Mutating an antibody Fv against ThiS

The target is thiamine biosynthesis protein ThiS from Bacteroidota: MITVNLNQEQYQLNNESSVQDFINHIQVSSNGIAIAINQQIISKANWNKQKLQNGDSILIIKATQGG

The starting Fv, with heavy (HC) and light (LC) chains each numbered sequentially: VH: QVQLVQSGAEVKKPGASVKVSCKASGYTFTGATLHWVRQAPGQGLEWMGYINPGTGNAKYAQNFQDRVTMTRDTSISTAYMELSRLRSDDTAVYYCARLEIIDVDSYRDYWGQGTTVTVSS VL: DIVMSQSPSSLSASVGDRVTITCKSSQSILLEEIGRVALAWYQQKPGKSPKLLIYWGSNRMSGVPDRFSGSGSGTDFTLTISSLQPEDFATYYCQQRYSNYTFGQGTKLEIK

The predicted pose of the binder on its target:
């Protein structure tokens, strides 16, 4: 299991979880969002390939404010 | 009241190594990535890499990959950048910085005061 | 590595002039899903740390005068200062924040 941080909340995920697996886990719409891991942008084309590590800080950047 | 306080100026000979420290305060040290950026006299800013202080993992710019090591000591909230096999063109001011994307509405920066490293024979 | 190519390397201008500084990335830094470019502009005065002026390509940081504006798309970006003031004579850098936070070479803006 690995622990990742989104904002002030922690999430437990299986080892080898991808960015896409995390988005599916929290059930956030994938339209109109960008993802940064430790302040590095991960393009949508790489969400299935990018593995998360224990302690990663995740930022979800939404196109619309209030979303 | 985030502060990044760096170690003092260094004078080194070619072939030596230098290790610059960056002490963080005013935030949770392990919660933010720290970048290292240098600037040679009269020259531009050059990104050297970053460290994740929580994990100790670092990523280096290609130009520095074989000479730079970035580490940290979480017990004293301090990050380090070590550059080996120094050359005269490594003479520069070395900065540590938090360079953050916050959201679609903001970025946020905090910069150390810089550490002058002079490499001369 | 994303290379940021900045021009001109130096520029002489007078108070009241409009100036334009350009920056080109070696590949797109557009986040298409949110319609934003991962580009920052910095101002640096001698002996000081760089100051962030513009984020997301065109957004001014708090306290930055509205005579500073950023624009561009994908790979081609500009910083415009619409009416130069004495405090604007400095060196300006673009920076991409898409991958491995690289900088342009800088543009030194000097008084004519």

All structures and binding changes here are computed from models of the interface rather than measured.

1. HC Glu100, in CDR-H3, rests against target Gln39. Does Glu100Thr hurt or help binding? Prediction: It hurts, and the starting design remains the baseline. Threonine still meets Gln39, and HC Ile101 gains packing there, but HC Asp105 loses its hydrogen bond to target Gln65. Glutamate's length or charge may matter, though the contacts leave the cause unclear.

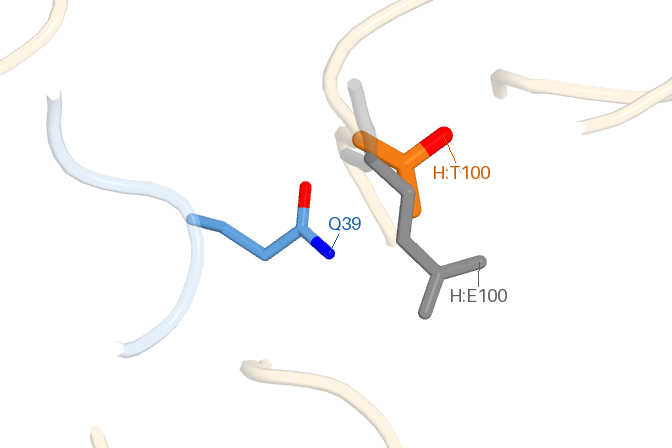
HC Glu100Thr beside target Gln39, with the old side chain gray, the new one orange and the target blue. Here and below, any dashes link polar atoms that lie close in one sampled model; a bond that most other predictions lack is treated as absent in the text.

2. LC Tyr98, in CDR-L3, lies against target Ile41. How does the Tyr98Leu candidate compare with the baseline in affinity? Prediction: It matches closely and is not kept. Leucine preserves the contact, suggesting that another sizeable hydrophobic group can replace the ring. The HC Asp105 bond to target Gln65 disappears here too, without evident cost.

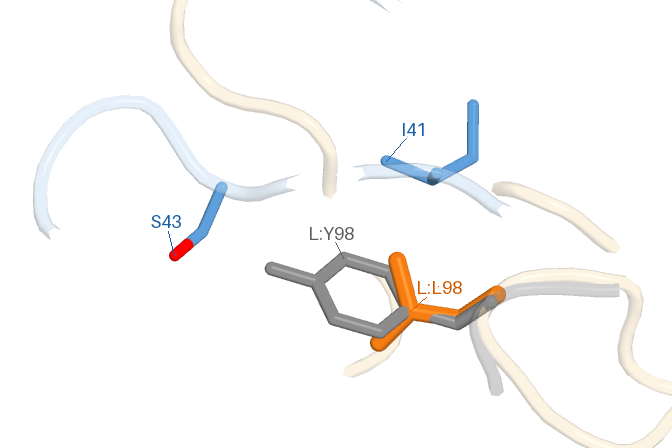
LC Tyr98Leu with target Ile41 and Ser43.

3. HC Ile102, in CDR-H3, only grazes target Leu59. Would we expect Ile102Tyr to bind less well than the baseline? Prediction: Yes, weaker binding is expected, so isoleucine stays. Tyrosine makes the same marginal contact, and HC Asp105 again loses its bond to target Gln65. The ring may be awkward to accommodate, but no new contact shows why.

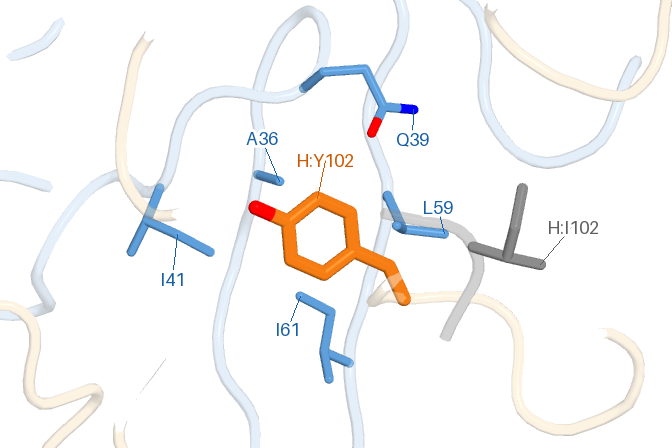
HC Ile102Tyr with target Ala36, Gln39, Ile41, Leu59 and Ile61.

4. HC Thr33, in CDR-H1, just brushes target Asn38. What does Thr33Val do to the interaction? Prediction: It tightens it, and this candidate becomes the baseline. Valine settles against Asn38, and HC Val104 gains contact with target Ala63. Exchanging a hydroxyl for a methyl probably improves the fit while preserving the branched shape. The HC Asp105 bond to target Gln65 is lost even here, so it seems dispensable.

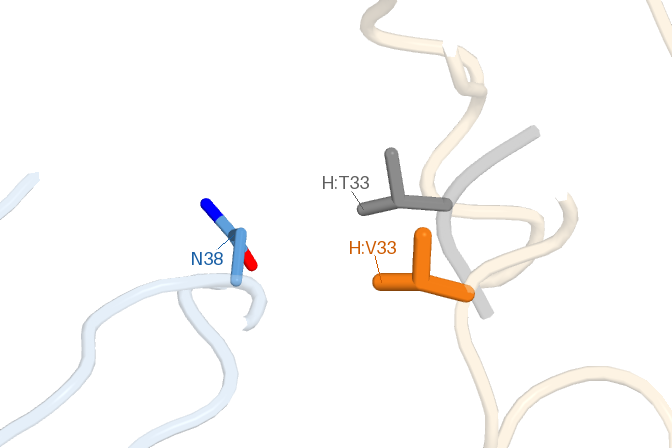
HC Thr33Val beside target Asn38.

5. HC Asn57, in CDR-H2, makes glancing contact with target Gln53. Does Asn57Ile help binding or hurt it? Prediction: Neither, and the baseline stands. Isoleucine finds no consistent partner on the target. The original contact probably contributes little, and a hydrophobic side chain offers little without a surface to cover.

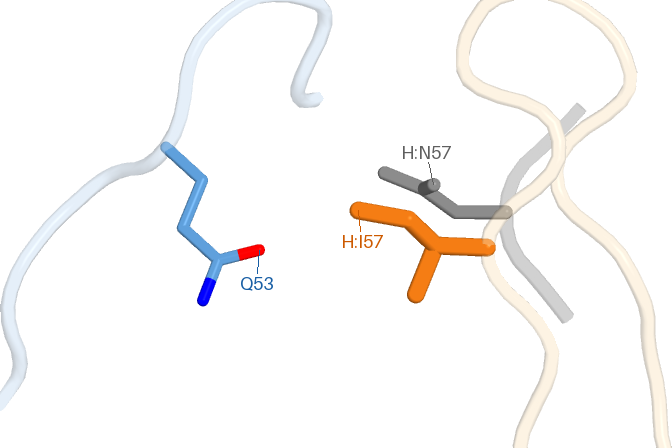
HC Asn57Ile beside target Gln53.

6. HC Tyr50, in CDR-H2, leans on target Asn38 and Gln40. Where does Tyr50Asn stand against the baseline in affinity? Prediction: About level, so tyrosine stays. The smaller asparagine scarcely reaches either residue, while LC Ser99 and Asn100 gain hydrogen bonds to target Gln40. These may offset the lost packing, or that packing may be worth little.

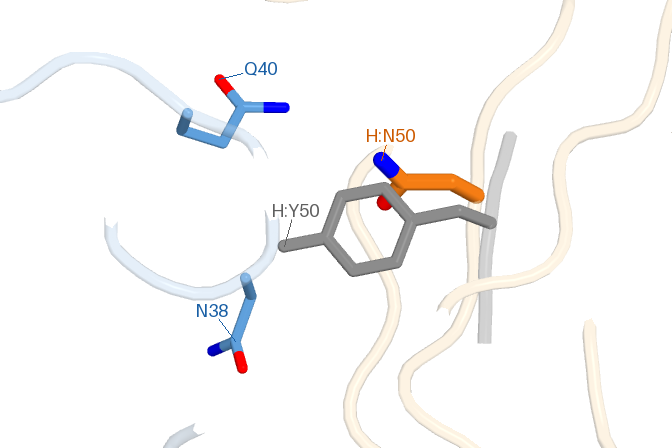
HC Tyr50Asn with target Asn38 and Gln40.

7. HC Asp105, in CDR-H3, now only skims target Thr64. Should we anticipate weaker binding from Asp105Ser? Prediction: No, comparable binding is anticipated, and the baseline is unchanged. Serine has no lasting target contact, and HC Val104 loses its packing against target Ala63. The acidic group appears to add little here.

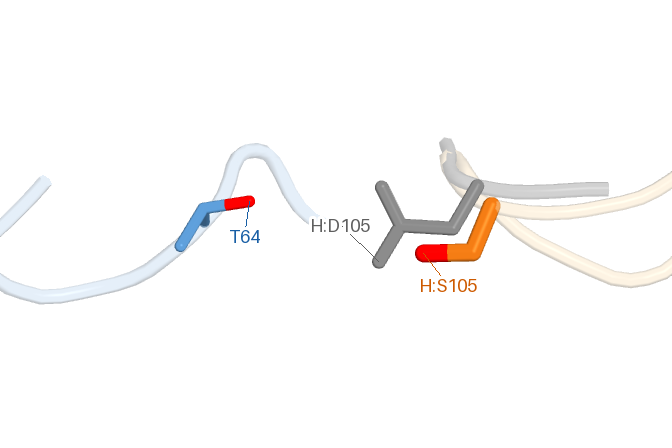
HC Asp105Ser beside target Thr64.

8. HC Leu99, in CDR-H3, lightly touches target Gln39. What happens to the interaction with Leu99Phe? Prediction: It loosens, so leucine stays. Phenylalanine engages Gln39 no better. HC Ile101 and LC Trp56 gain contact with target Ile41, but LC Tyr98 loses its backbone hydrogen bond to that residue. Also lost are the HC Asn52 bond to the target Gly55 backbone and LC Leu31's packing against target Ala34. The bulkier ring may shift how both chains sit on the target.

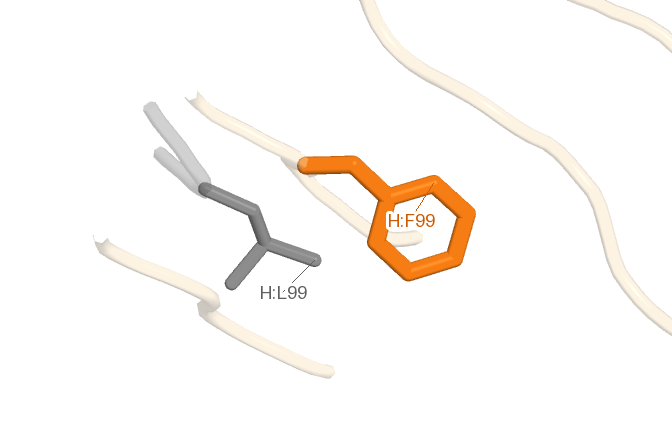
HC Leu99Phe, with no target residue near enough to be drawn.

9. Back at HC Tyr50, the ring lies against target Asn38 and Gln40. Is Tyr50Leu a help or a hindrance to binding? Prediction: Neither, and it is set aside. Leucine only brushes those residues, with no gains elsewhere. Since asparagine is tolerated too, the simplest inference is that the ring's packing is not essential.

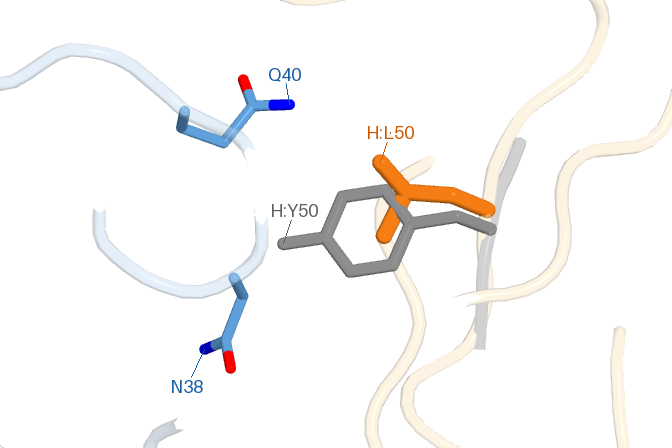
HC Tyr50Leu with target Asn38 and Gln40.

10. LC Ile34, in CDR-L1, nestles among target Ile33, Ala34, Ile61 and Ala63. How does the affinity of Ile34Glu compare with the baseline's? Prediction: It falls far short and is discarded. The complex cannot be modelled reliably, so the new contacts are unknown. A likely cause is the trade of nonpolar packing for a carboxylate, which is costly to withdraw from water.

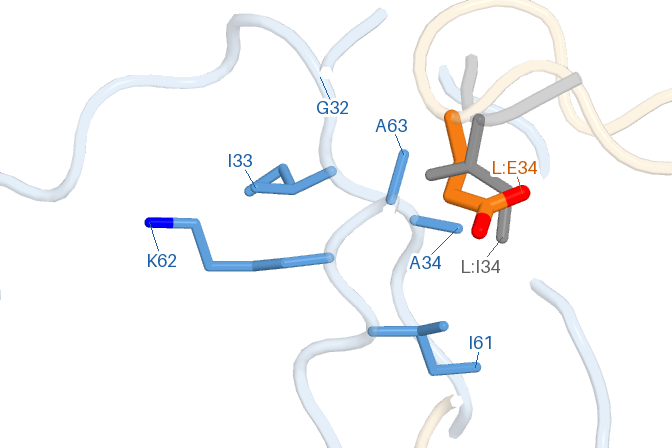
LC Ile34Glu with target Gly32, Ile33, Ala34, Ile61, Lys62 and Ala63.

11. LC Tyr101, in CDR-L3, sits against target Gln39. Would we expect Tyr101Arg to bind less well than the baseline? Prediction: No, better binding is expected, and the mutation joins HC Thr33Val in the baseline. Arginine hydrogen-bonds to the backbone and side chain of Gln39. HC Glu100 gains packing there, and LC Asn100 gains a bond to target Gln40. Arginine's reach and hydrogen-bond donors probably suit this polar site, outweighing the loss of HC Val33's contact with target Asn38 and HC Asn52's bond to target Gly55.

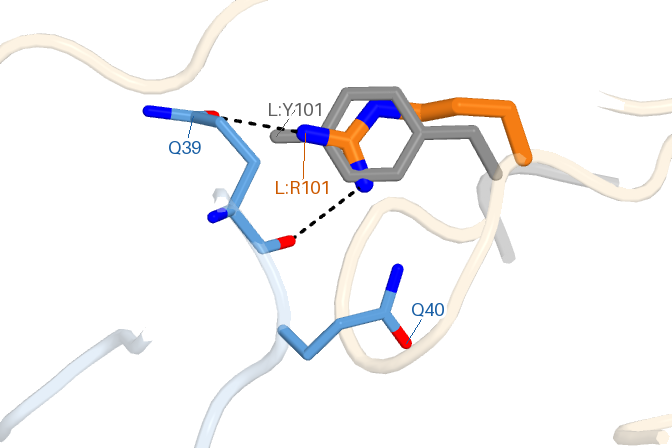
LC Tyr101Arg with target Gln39 and Gln40.

12. HC Asp103, in CDR-H3, has only faint contact with target Ile61 and Gln65. What does Asp103Ser do to the interaction? Prediction: Nothing notable, and the baseline holds. Serine grazes Ile61, while LC Glu33 gains a hydrogen bond to the target Lys44 backbone. The position seems peripheral, and the added bond brings no evident net benefit.

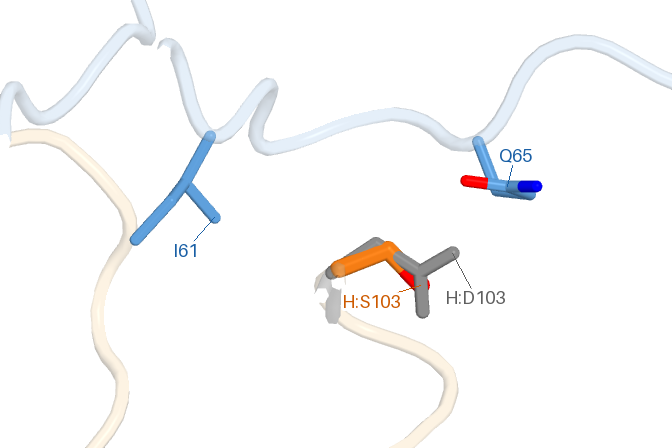
HC Asp103Ser with target Ile61 and Gln65.

13. HC Thr55, in CDR-H2, rests on target Gly55. Does Thr55Asn hurt or help binding? Prediction: Neither, so threonine stays. Asparagine keeps that contact and hydrogen-bonds to the target Asn54 backbone. HC Asn52 and Asn57 bond to target Gly55 and Gln53 respectively, and HC Val33 regains target Asn38, while HC Val104 loses target Ala63. The new bonds may merely replace ones made with water.

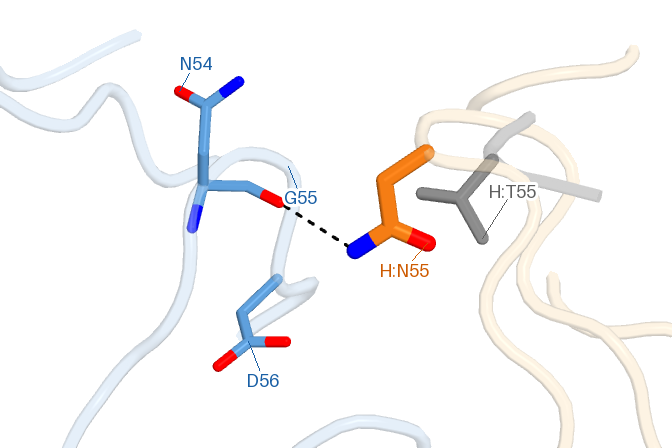
HC Thr55Asn with target Asn54, Gly55 and Asp56.

14. LC Ile34 covers target Ile33, Ala34, Ile61 and Ala63. How does Ile34Arg measure up to the baseline in affinity? Prediction: It falls far below and is dropped. Arginine lies against target Lys62 and Ala63, leaving the rest of the patch. HC Ile101 gains target Ile41, HC Val104 shifts from target Gln65 to Thr64, and HC Asp105 bonds to that threonine. With either charge faring badly, lost hydrophobic packing is the likely common cause.

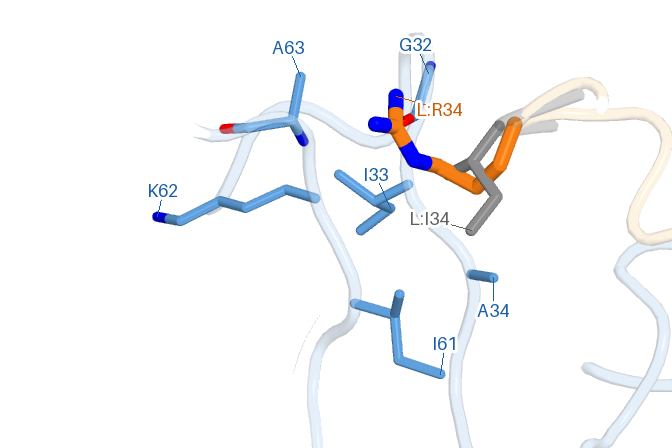
LC Ile34Arg with target Gly32, Ile33, Ala34, Ile61, Lys62 and Ala63.

15. LC Glu33, in CDR-L1, lies alongside target Lys44. Should we anticipate weaker binding from Glu33Asp? Prediction: No, similar binding is anticipated, and glutamate stays. The shorter aspartate only skims target Gly32, Ile33, Lys44 and Ala63. Keeping a negative charge near the lysine may suffice, or the contact may matter little.

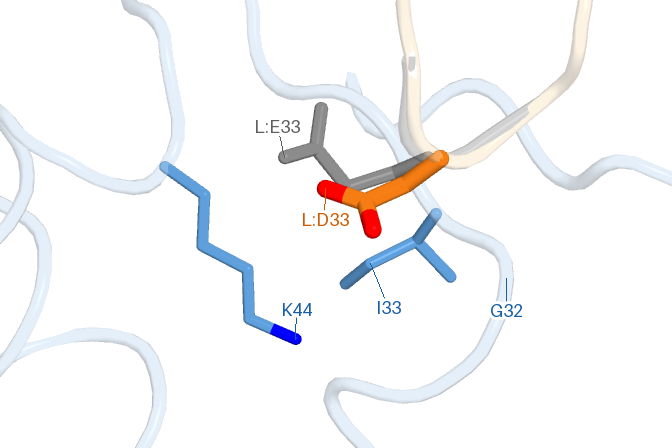
LC Glu33Asp with target Gly32, Ile33 and Lys44.

16. LC Ser99, in CDR-L3, hydrogen-bonds to target Gln40. What effect does Ser99Tyr have on the interaction? Prediction: Little, and it is not carried forward. Tyrosine rests against Gln40 in place of the bond, and HC Val33 regains contact with target Asn38. The exchange of bonding for packing appears roughly even.

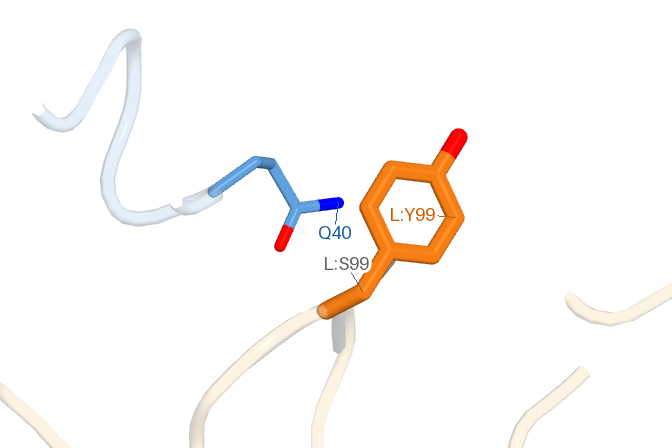
LC Ser99Tyr beside target Gln40.

17. LC Ile34 fits against target Ile33, Ala34, Ile61 and Ala63. Does Ile34Gly help or hurt binding? Prediction: It hurts greatly, and isoleucine stays. Glycine makes no stable contact, HC Val104 loses target Gln65, and LC Glu33 loses target Lys44. Because glycine adds no charge, the missing hydrophobic side chain best explains all the losses at this position, though extra flexibility may contribute here.

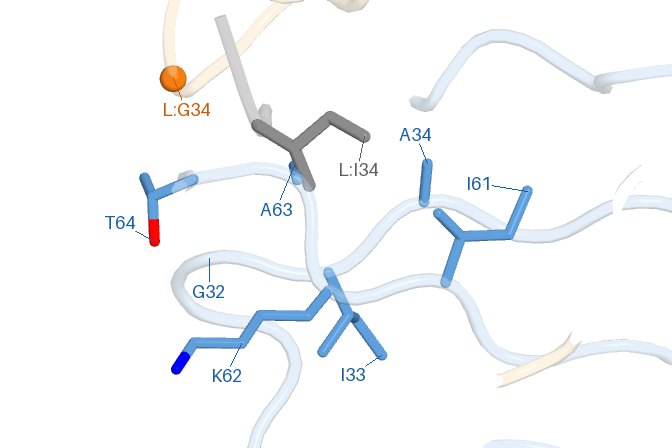
LC Ile34Gly with target Gly32 to Ala34 and Ile61 to Thr64.

The best design carries HC Thr33Val/LC Tyr101Arg: VH: QVQLVQSGAEVKKPGASVKVSCKASGYTFTGAVLHWVRQAPGQGLEWMGYINPGTGNAKYAQNFQDRVTMTRDTSISTAYMELSRLRSDDTAVYYCARLEIIDVDSYRDYWGQGTTVTVSS VL: DIVMSQSPSSLSASVGDRVTITCKSSQSILLEEIGRVALAWYQQKPGKSPKLLIYWGSNRMSGVPDRFSGSGSGTDFTLTISSLQPEDFATYYCQQRYSNRTFGQGTKLEIK

It is predicted to bind far better than the starting design, with moderate confidence in the modelled interface.

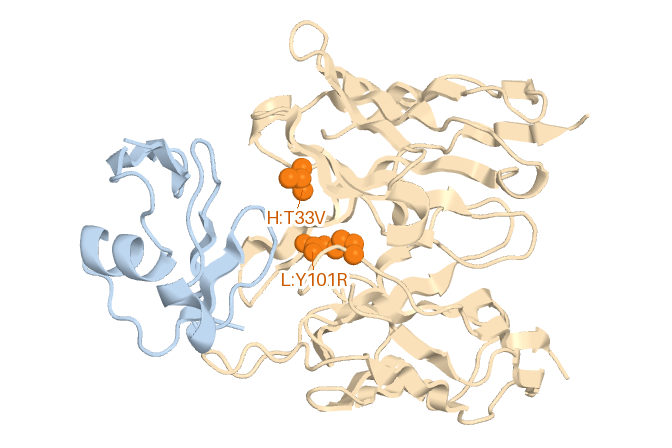
The final complex, with the target pale blue, the binder pale orange, and HC Thr33Val/LC Tyr101Arg as orange spheres.

What, then, does ThiS want from a binder? The predictions most strongly favor a hydrophobic side chain at LC 34, where isoleucine covers target Ile33, Ala34, Ile61 and Ala63. LC Leu31, Trp56 and Tyr98 and HC Ile101 extend that nonpolar contact, taking in target Ile41 and Leu59. Of those supporting positions only LC 98 is varied, and leucine serves about as well.

At the target's loop from Asn38 to Gln40, the predictions favor a long hydrogen-bond donor, arginine, at LC 101 and a small nonpolar valine at HC 33. Both meet target Gln39 in the final model, as does HC Glu100, which is preferred to threonine. LC Ser99 and Asn100 bond to target Gln40 alongside them.

The predictions argue against charge or glycine at LC 34, and against the aromatic replacements tried at HC 99 and 102. The mutations at HC 50, 55, 57, 103 and 105 and at LC 33 and 99 leave predicted binding about the same, even when they add hydrogen bonds.